Researcher: The target is a putative peroxisomal nudix hydrolase from Phlebotominae.

Target sequence: MSATRAIQLCNEAILSAANRQQTLEKMAKPFFPDFASKDKRTAAVLIALCEEKDNVLSLLYTQRSGNLSRHTGQVSFPGGMRDPTDTSWEDCALRETEEEIGLDRRYVDVWGTGAPLNVPYSKVIIYPVIGSVKNFSDLKLKINPAEVEKVFTVSLEHLCSKENHRHTQFKSAGIVIPAYVNTPAKVWGITAFMTHIFLKALLPKETYNRTWPILRSFKL

Starting minibinder: GPIEIPWKDMDDDQRTNMLDTLMANGRYIEALGDNESKIVEVLFTVDTPEGIKHYRSYIENALIKD

Modeller: The structures are modelled, and every effect on binding is an estimate from them, untested by experiment.

Researcher: The binder's Leu32 sits in a loop, where its backbone hydrogen-bonds to target Lys186. What does Leu32 to Asp do?

Modeller: Predicted affinity is much lower. Asp32 makes no lasting contact with the target. Binder Arg27 gains target His71, but Thr16, Leu19 and Gly26 lose contacts with target Lys123, Phe170 and Thr72, respectively. Such scattered losses suggest that the charge disturbs the loop and shifts the binder.

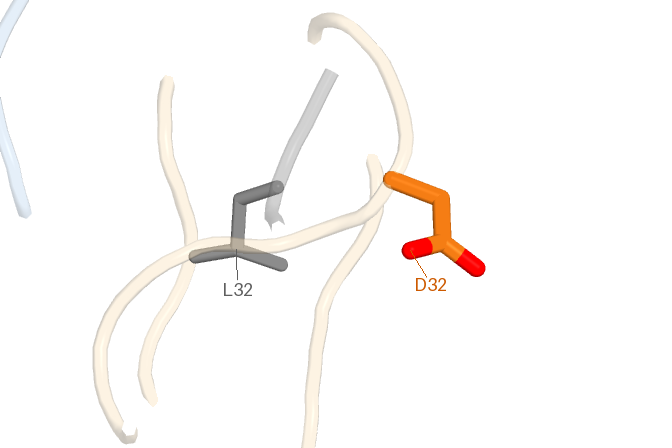
Leu32 to Asp, with the old side chain gray and the new one orange; target residues, blue in close-ups, are too distant to appear here. These views use one predicted model apiece and draw its polar contacts as dashes; some don't hold up in repeat predictions, and the text doesn't count them.

Researcher: The binder's terminal Asp66 hydrogen-bonds to target His165 and His167, touches Arg166 and forms a salt bridge with Arg210. What about Asp66 to Asn?

Modeller: Predicted binding is essentially unchanged, so the starting design remains the template. Asn66 only grazes target His167 and Arg210, while binder Met23 gains target Phe170. Polar contacts at an exposed chain end may be worth little, since water competes for them.

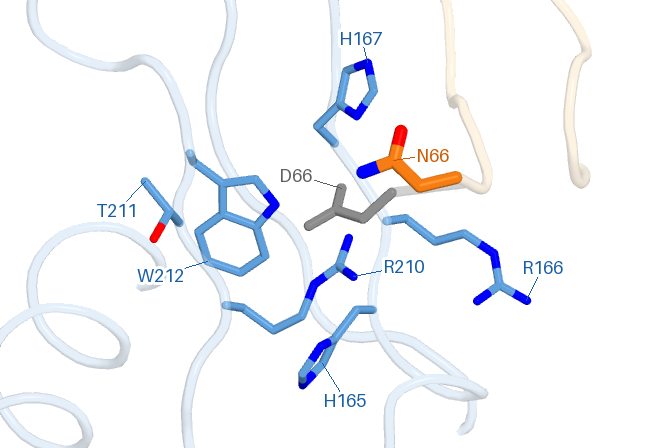
Asp66 to Asn, with target His165, Arg166, His167 and Arg210.

Researcher: In the binder's second helix, Glu30 hydrogen-bonds through its backbone to target Lys186. How does Glu30 to Gln fare?

Modeller: The variant ranks higher and becomes the template. Gln30 keeps that bond, adds one to the backbone of target Lys186, and rests against Ala185 and Lys186. An amide can donate a hydrogen bond where a carboxylate cannot, which probably explains the gain.

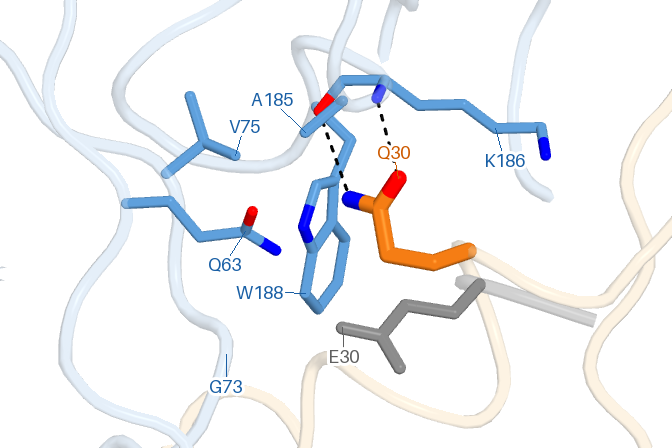
Glu30 to Gln, with target Ala185, Lys186 and Trp188 among its neighbours.

Researcher: Asn17, in the binder's first helix, hydrogen-bonds to target Lys123. What follows from Asn17 to Gln?

Modeller: It ranks about level with the template and is not kept. Gln17 only brushes target Lys123. Binder Arg15 gains a hydrogen bond to target Tyr121, and binder Met23 loses target Ile177, so the changes may offset one another.

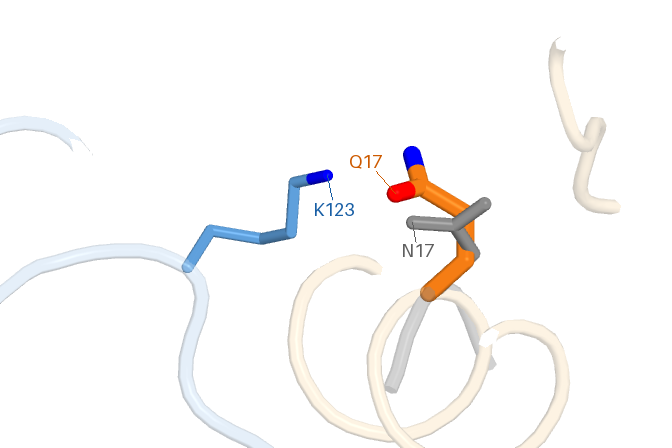
Asn17 to Gln, beside target Lys123.

Researcher: Ile29, in the binder's second helix, touches target Trp188 and makes a backbone hydrogen bond to Lys186. And Ile29 to Leu?

Modeller: Predicted binding is sharply reduced. Leu29 still meets target Trp188, but both it and binder Gln30 lose their hydrogen bonds to target Lys186, and binder Trp7 parts from target Tyr121. Moving the side chain's branch point seems to change how the helix seats.

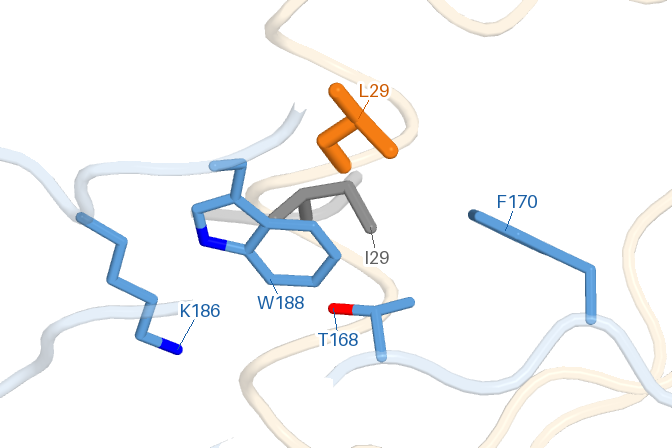
Ile29 to Leu, with target Thr168, Phe170, Lys186 and Trp188.

Researcher: Pro49 lies in a binder loop with no consistent target contact. What happens with Pro49 to Ala?

Modeller: The variant is far less likely to bind, by the model, and cannot be placed reliably on the target. Contacts don't explain this. Proline restricts the backbone, so it may help maintain the binder's fold.

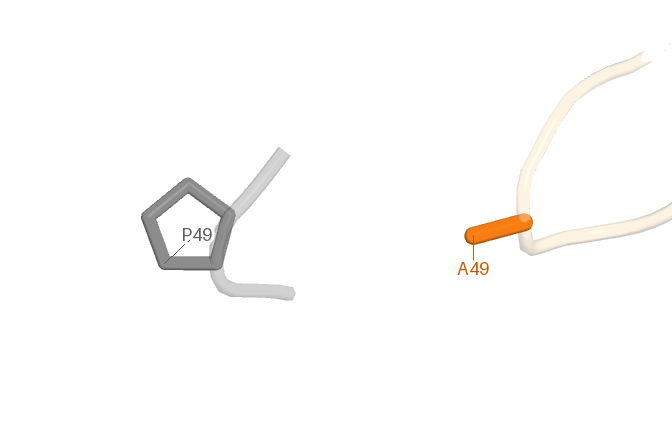
Pro49 to Ala, overlaid on the template's pose, with no target residue near enough to draw.

Researcher: Ile59, on the binder's second strand, lies against target Phe170. What is predicted for Ile59 to Arg?

Modeller: The mutation is expected to hurt badly, and no dependable bound arrangement emerges. A long, charged side chain is probably a poor replacement for compact hydrocarbon covering that aromatic ring.

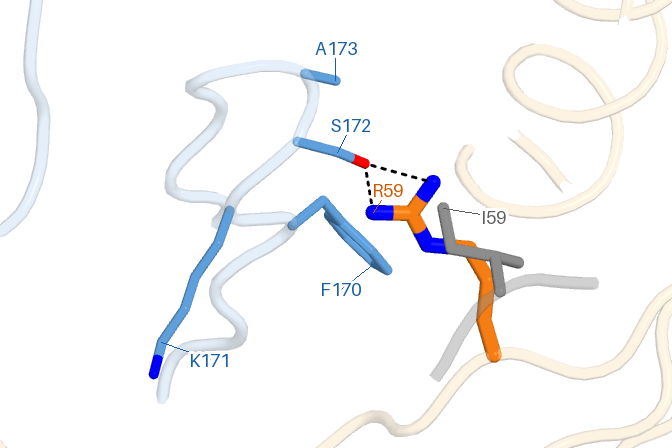
Ile59 to Arg, with target Phe170, Lys171, Ser172 and Ala173.

Researcher: On the same strand, Ile64 pairs its backbone with target His167 and contacts both His167 and Gln169. How about Ile64 to Tyr?

Modeller: It ranks far lower, and its position on the target is uncertain. Isoleucine's beta-branched shape suits a strand, and the larger ring may not fit while the backbones stay paired.

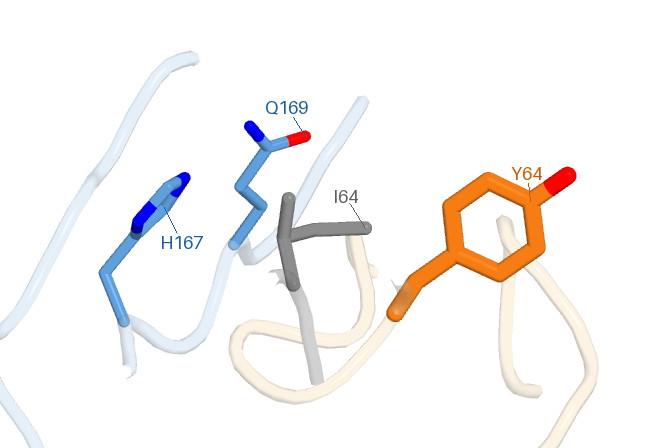
Ile64 to Tyr, overlaid on the template's pose beside target His167 and Gln169.

Researcher: Trp7 reaches from a binder loop to target Tyr121, Ser172, Ala173 and Ile175. What does Trp7 to Met give?

Modeller: Predicted affinity is far lower, with no trustworthy complex to inspect. The broad indole spans separate stretches of the target, which a slim, flexible methionine presumably cannot do.

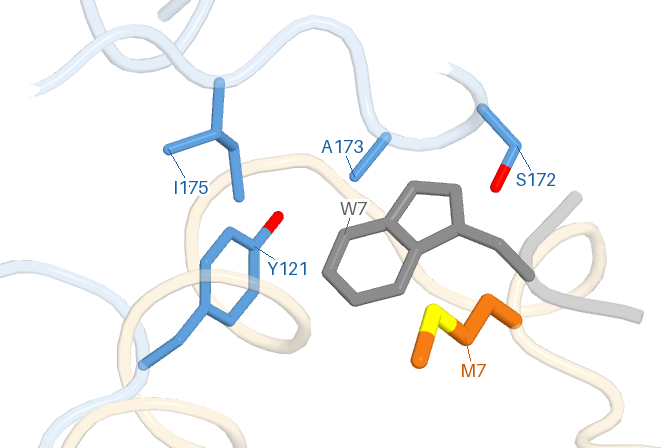
Trp7 to Met, overlaid on the template's pose with target Tyr121, Ser172, Ala173 and Ile175.

Researcher: Thr21, in the binder's first helix, has no regular partner on the target. What about Thr21 to Asp?

Modeller: Predicted binding is reduced. Asp21 forms a salt bridge with target Arg70, but binder Met23 loses target Ile177 and Gly189. The new charge pair may not repay the cost of putting aspartate, a poor helix former, here.

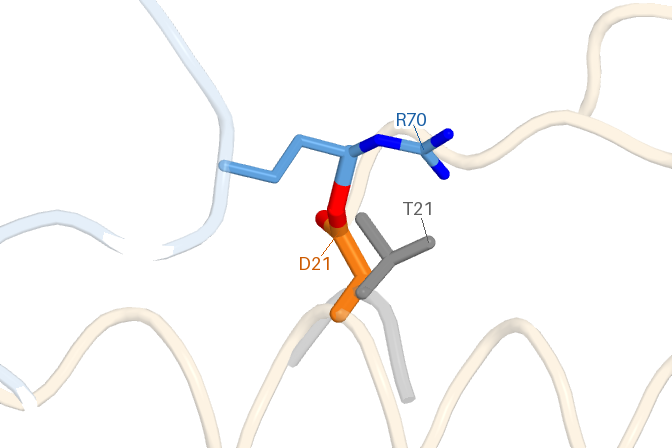
Thr21 to Asp, beside target Arg70.

Researcher: Ala62, on the binder's second strand, shares a backbone hydrogen bond with target Gln169. How does Ala62 to Ser compare?

Modeller: By the model, it is much less likely to bind, and its docking is unresolved. The hydroxyl might be buried without a partner or compete with the strand pairing, though neither is established.

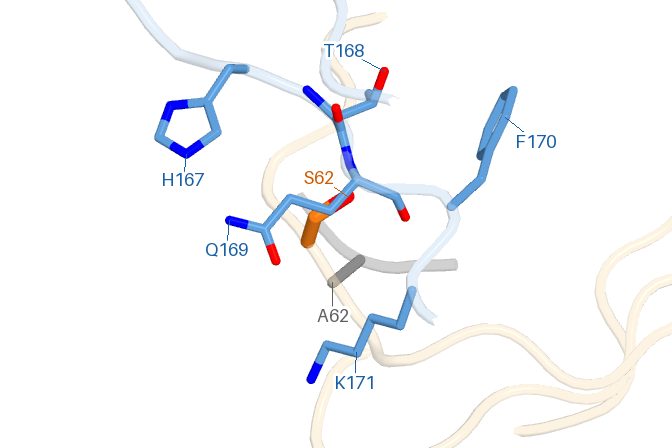
Ala62 to Ser, overlaid on the template's pose along target His167 through Lys171.

Researcher: Back at the binder loop whose backbone bonds to target Lys186, what does Leu32 to Glu do?

Modeller: It ranks far below the template, without a credible placement on the target. Both acids fare poorly here despite their different lengths, suggesting that leucine's hydrophobic side chain supports the loop's shape.

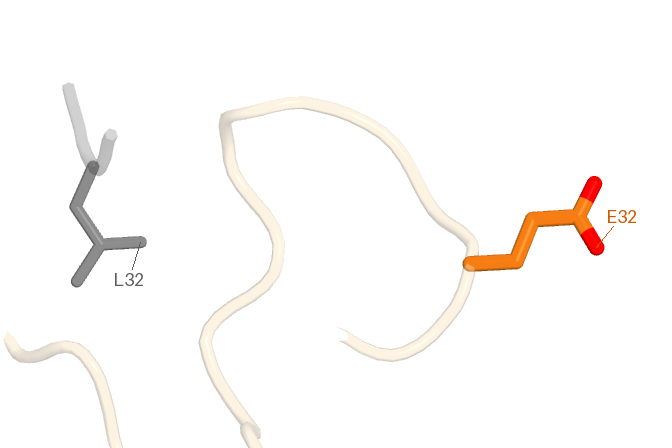
Leu32 to Glu, overlaid on the template's pose, with no target residue within drawing range.

Researcher: Asn61, on the binder's second strand, touches target Phe170. What comes of Asn61 to Val?

Modeller: Predicted affinity is higher, and Val61 joins Gln30 in the template. Valine keeps the contact with target Phe170, although binder Met23 loses target Ile177 and Gly189. With no new partner, the likely benefit is a nonpolar surface against the ring, along with valine's preference for strands.

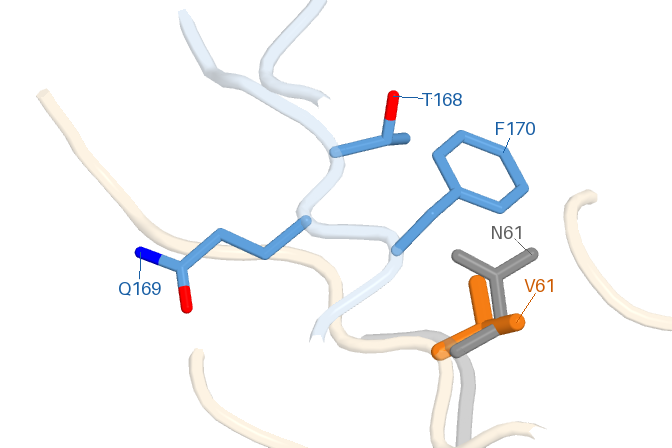
Asn61 to Val, with target Thr168, Gln169 and Phe170.

Researcher: In this template, binder Asn17 still hydrogen-bonds to target Lys123. How does Asn17 to Gln fare here?

Modeller: Predicted binding is again about unchanged, and Asn17 stays. This time Gln17 retains the hydrogen bond. Similar outcomes with and without it suggest that this bond contributes little.

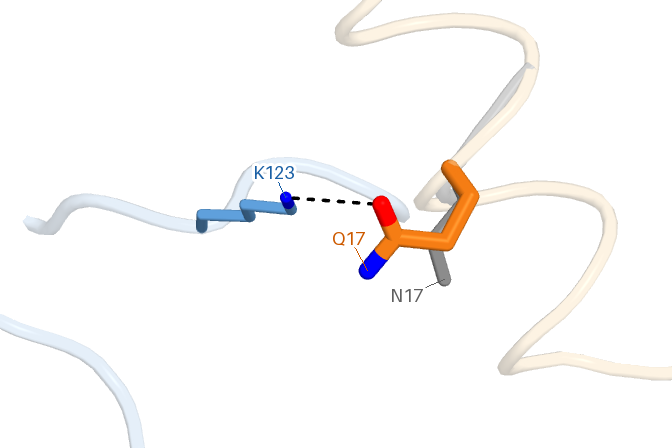
Asn17 to Gln, with target Lys123.

Researcher: Leu19, in the binder's first helix, nestles against target Tyr121 and Ile175. What about Leu19 to Phe?

Modeller: The variant ranks about the same, so leucine remains. Phe19 meets the same partners, while binder Ile29 gains target Thr168 and binder Asp12 loses target Tyr121. The patch apparently accommodates a ring without rewarding it.

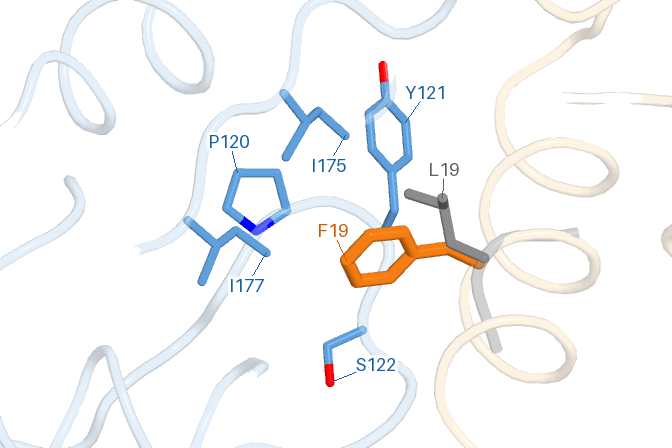
Leu19 to Phe, with target Tyr121, Ile175 and Ile177 among the residues shown.

Researcher: Leu63, on the binder's second strand, lies against target Arg166 and Lys186. What does Leu63 to Asp do?

Modeller: It is expected to hurt. Asp63 hydrogen-bonds to target Thr168 and forms a salt bridge with Lys186. Binder Ile29 gains contact with that lysine, but binder Gln30 loses its backbone bond to it. Leucine probably covers the hydrocarbon stems of these basic residues, whereas aspartate must shed water to sit there.

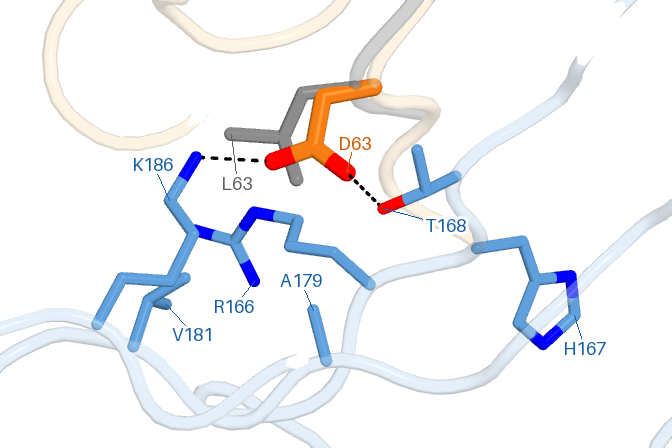
Leu63 to Asp, with target residues including Arg166, Thr168 and Lys186.

Researcher: Returning to the binder position that touches target Tyr121 and Ile175, what about Leu19 to Tyr?

Modeller: Predicted affinity is about level, and the template stands. Tyr19 keeps both partners and adds target Ser122. Binder Ile29 and Gln30 gain target Thr168 and Gly73, respectively, while binder Asp12 loses target Tyr121. As with phenylalanine, extra bulk seems merely tolerated.

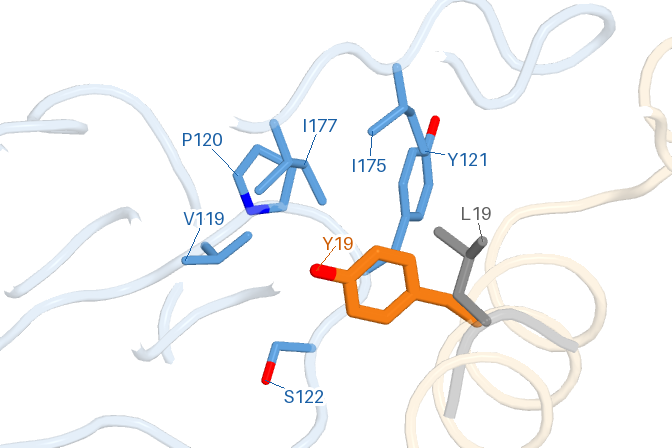
Leu19 to Tyr, with target residues including Tyr121, Ser122 and Ile175.

Researcher: Ala31, in the binder's second helix, only skims target Lys186. How does Ala31 to Thr do?

Modeller: Predicted binding is effectively unchanged, so alanine stays. Thr31 is just as marginal a contact, probably too peripheral to matter, although binder Tyr28 gains target Trp188 and binder Ile29 gains target Lys186.

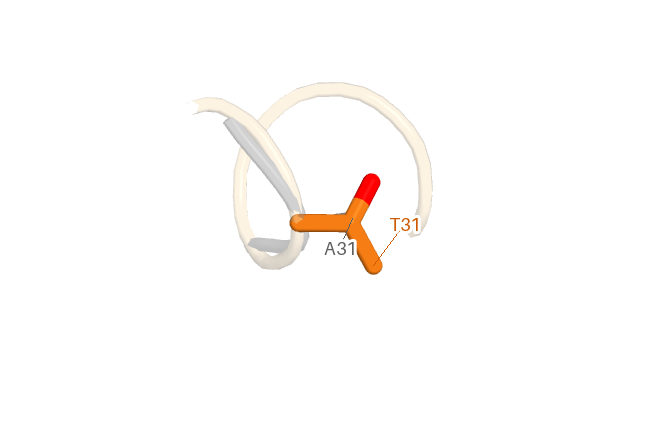
Ala31 to Thr, with no target residue close enough to show.

Researcher: Which design is best overall?

Modeller: The one carrying Glu30 to Gln and Asn61 to Val. It ranks far higher than the starting design, and its interface is predicted with confidence.

Final sequence: GPIEIPWKDMDDDQRTNMLDTLMANGRYIQALGDNESKIVEVLFTVDTPEGIKHYRSYIEVALIKD

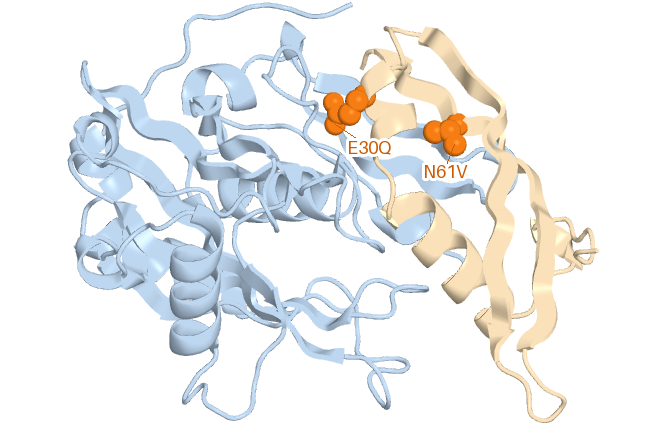
The final complex, with the target pale blue, the binder pale orange, and binder Gln30 and Val61 as orange spheres.

Researcher: What does this target want from a binder?

Modeller: The predictions favor a binder strand paired along target His165 to Lys171, with nonpolar Ile59 and Val61 against target Phe170, a small Ala62, and hydrophobic Leu63 and Ile64. Around target Lys186 and Trp188, they favor the shape of binder Ile29, a neutral amide at position 30 and leucine at 32. Near target Tyr121, they favor the binder's broad Trp7, while position 19 accepts leucine, phenylalanine or tyrosine. Binder positions 17, 31 and 66 tolerate the modest changes tried.

They argue against acids at binder positions 21, 32 and 63, even where a salt bridge forms, and against arginine at 59 or tyrosine at 64. Mild-looking mutations also need care: Ile29 to Leu, Ala62 to Ser and, away from the interface, Pro49 to Ala are all expected to hurt greatly.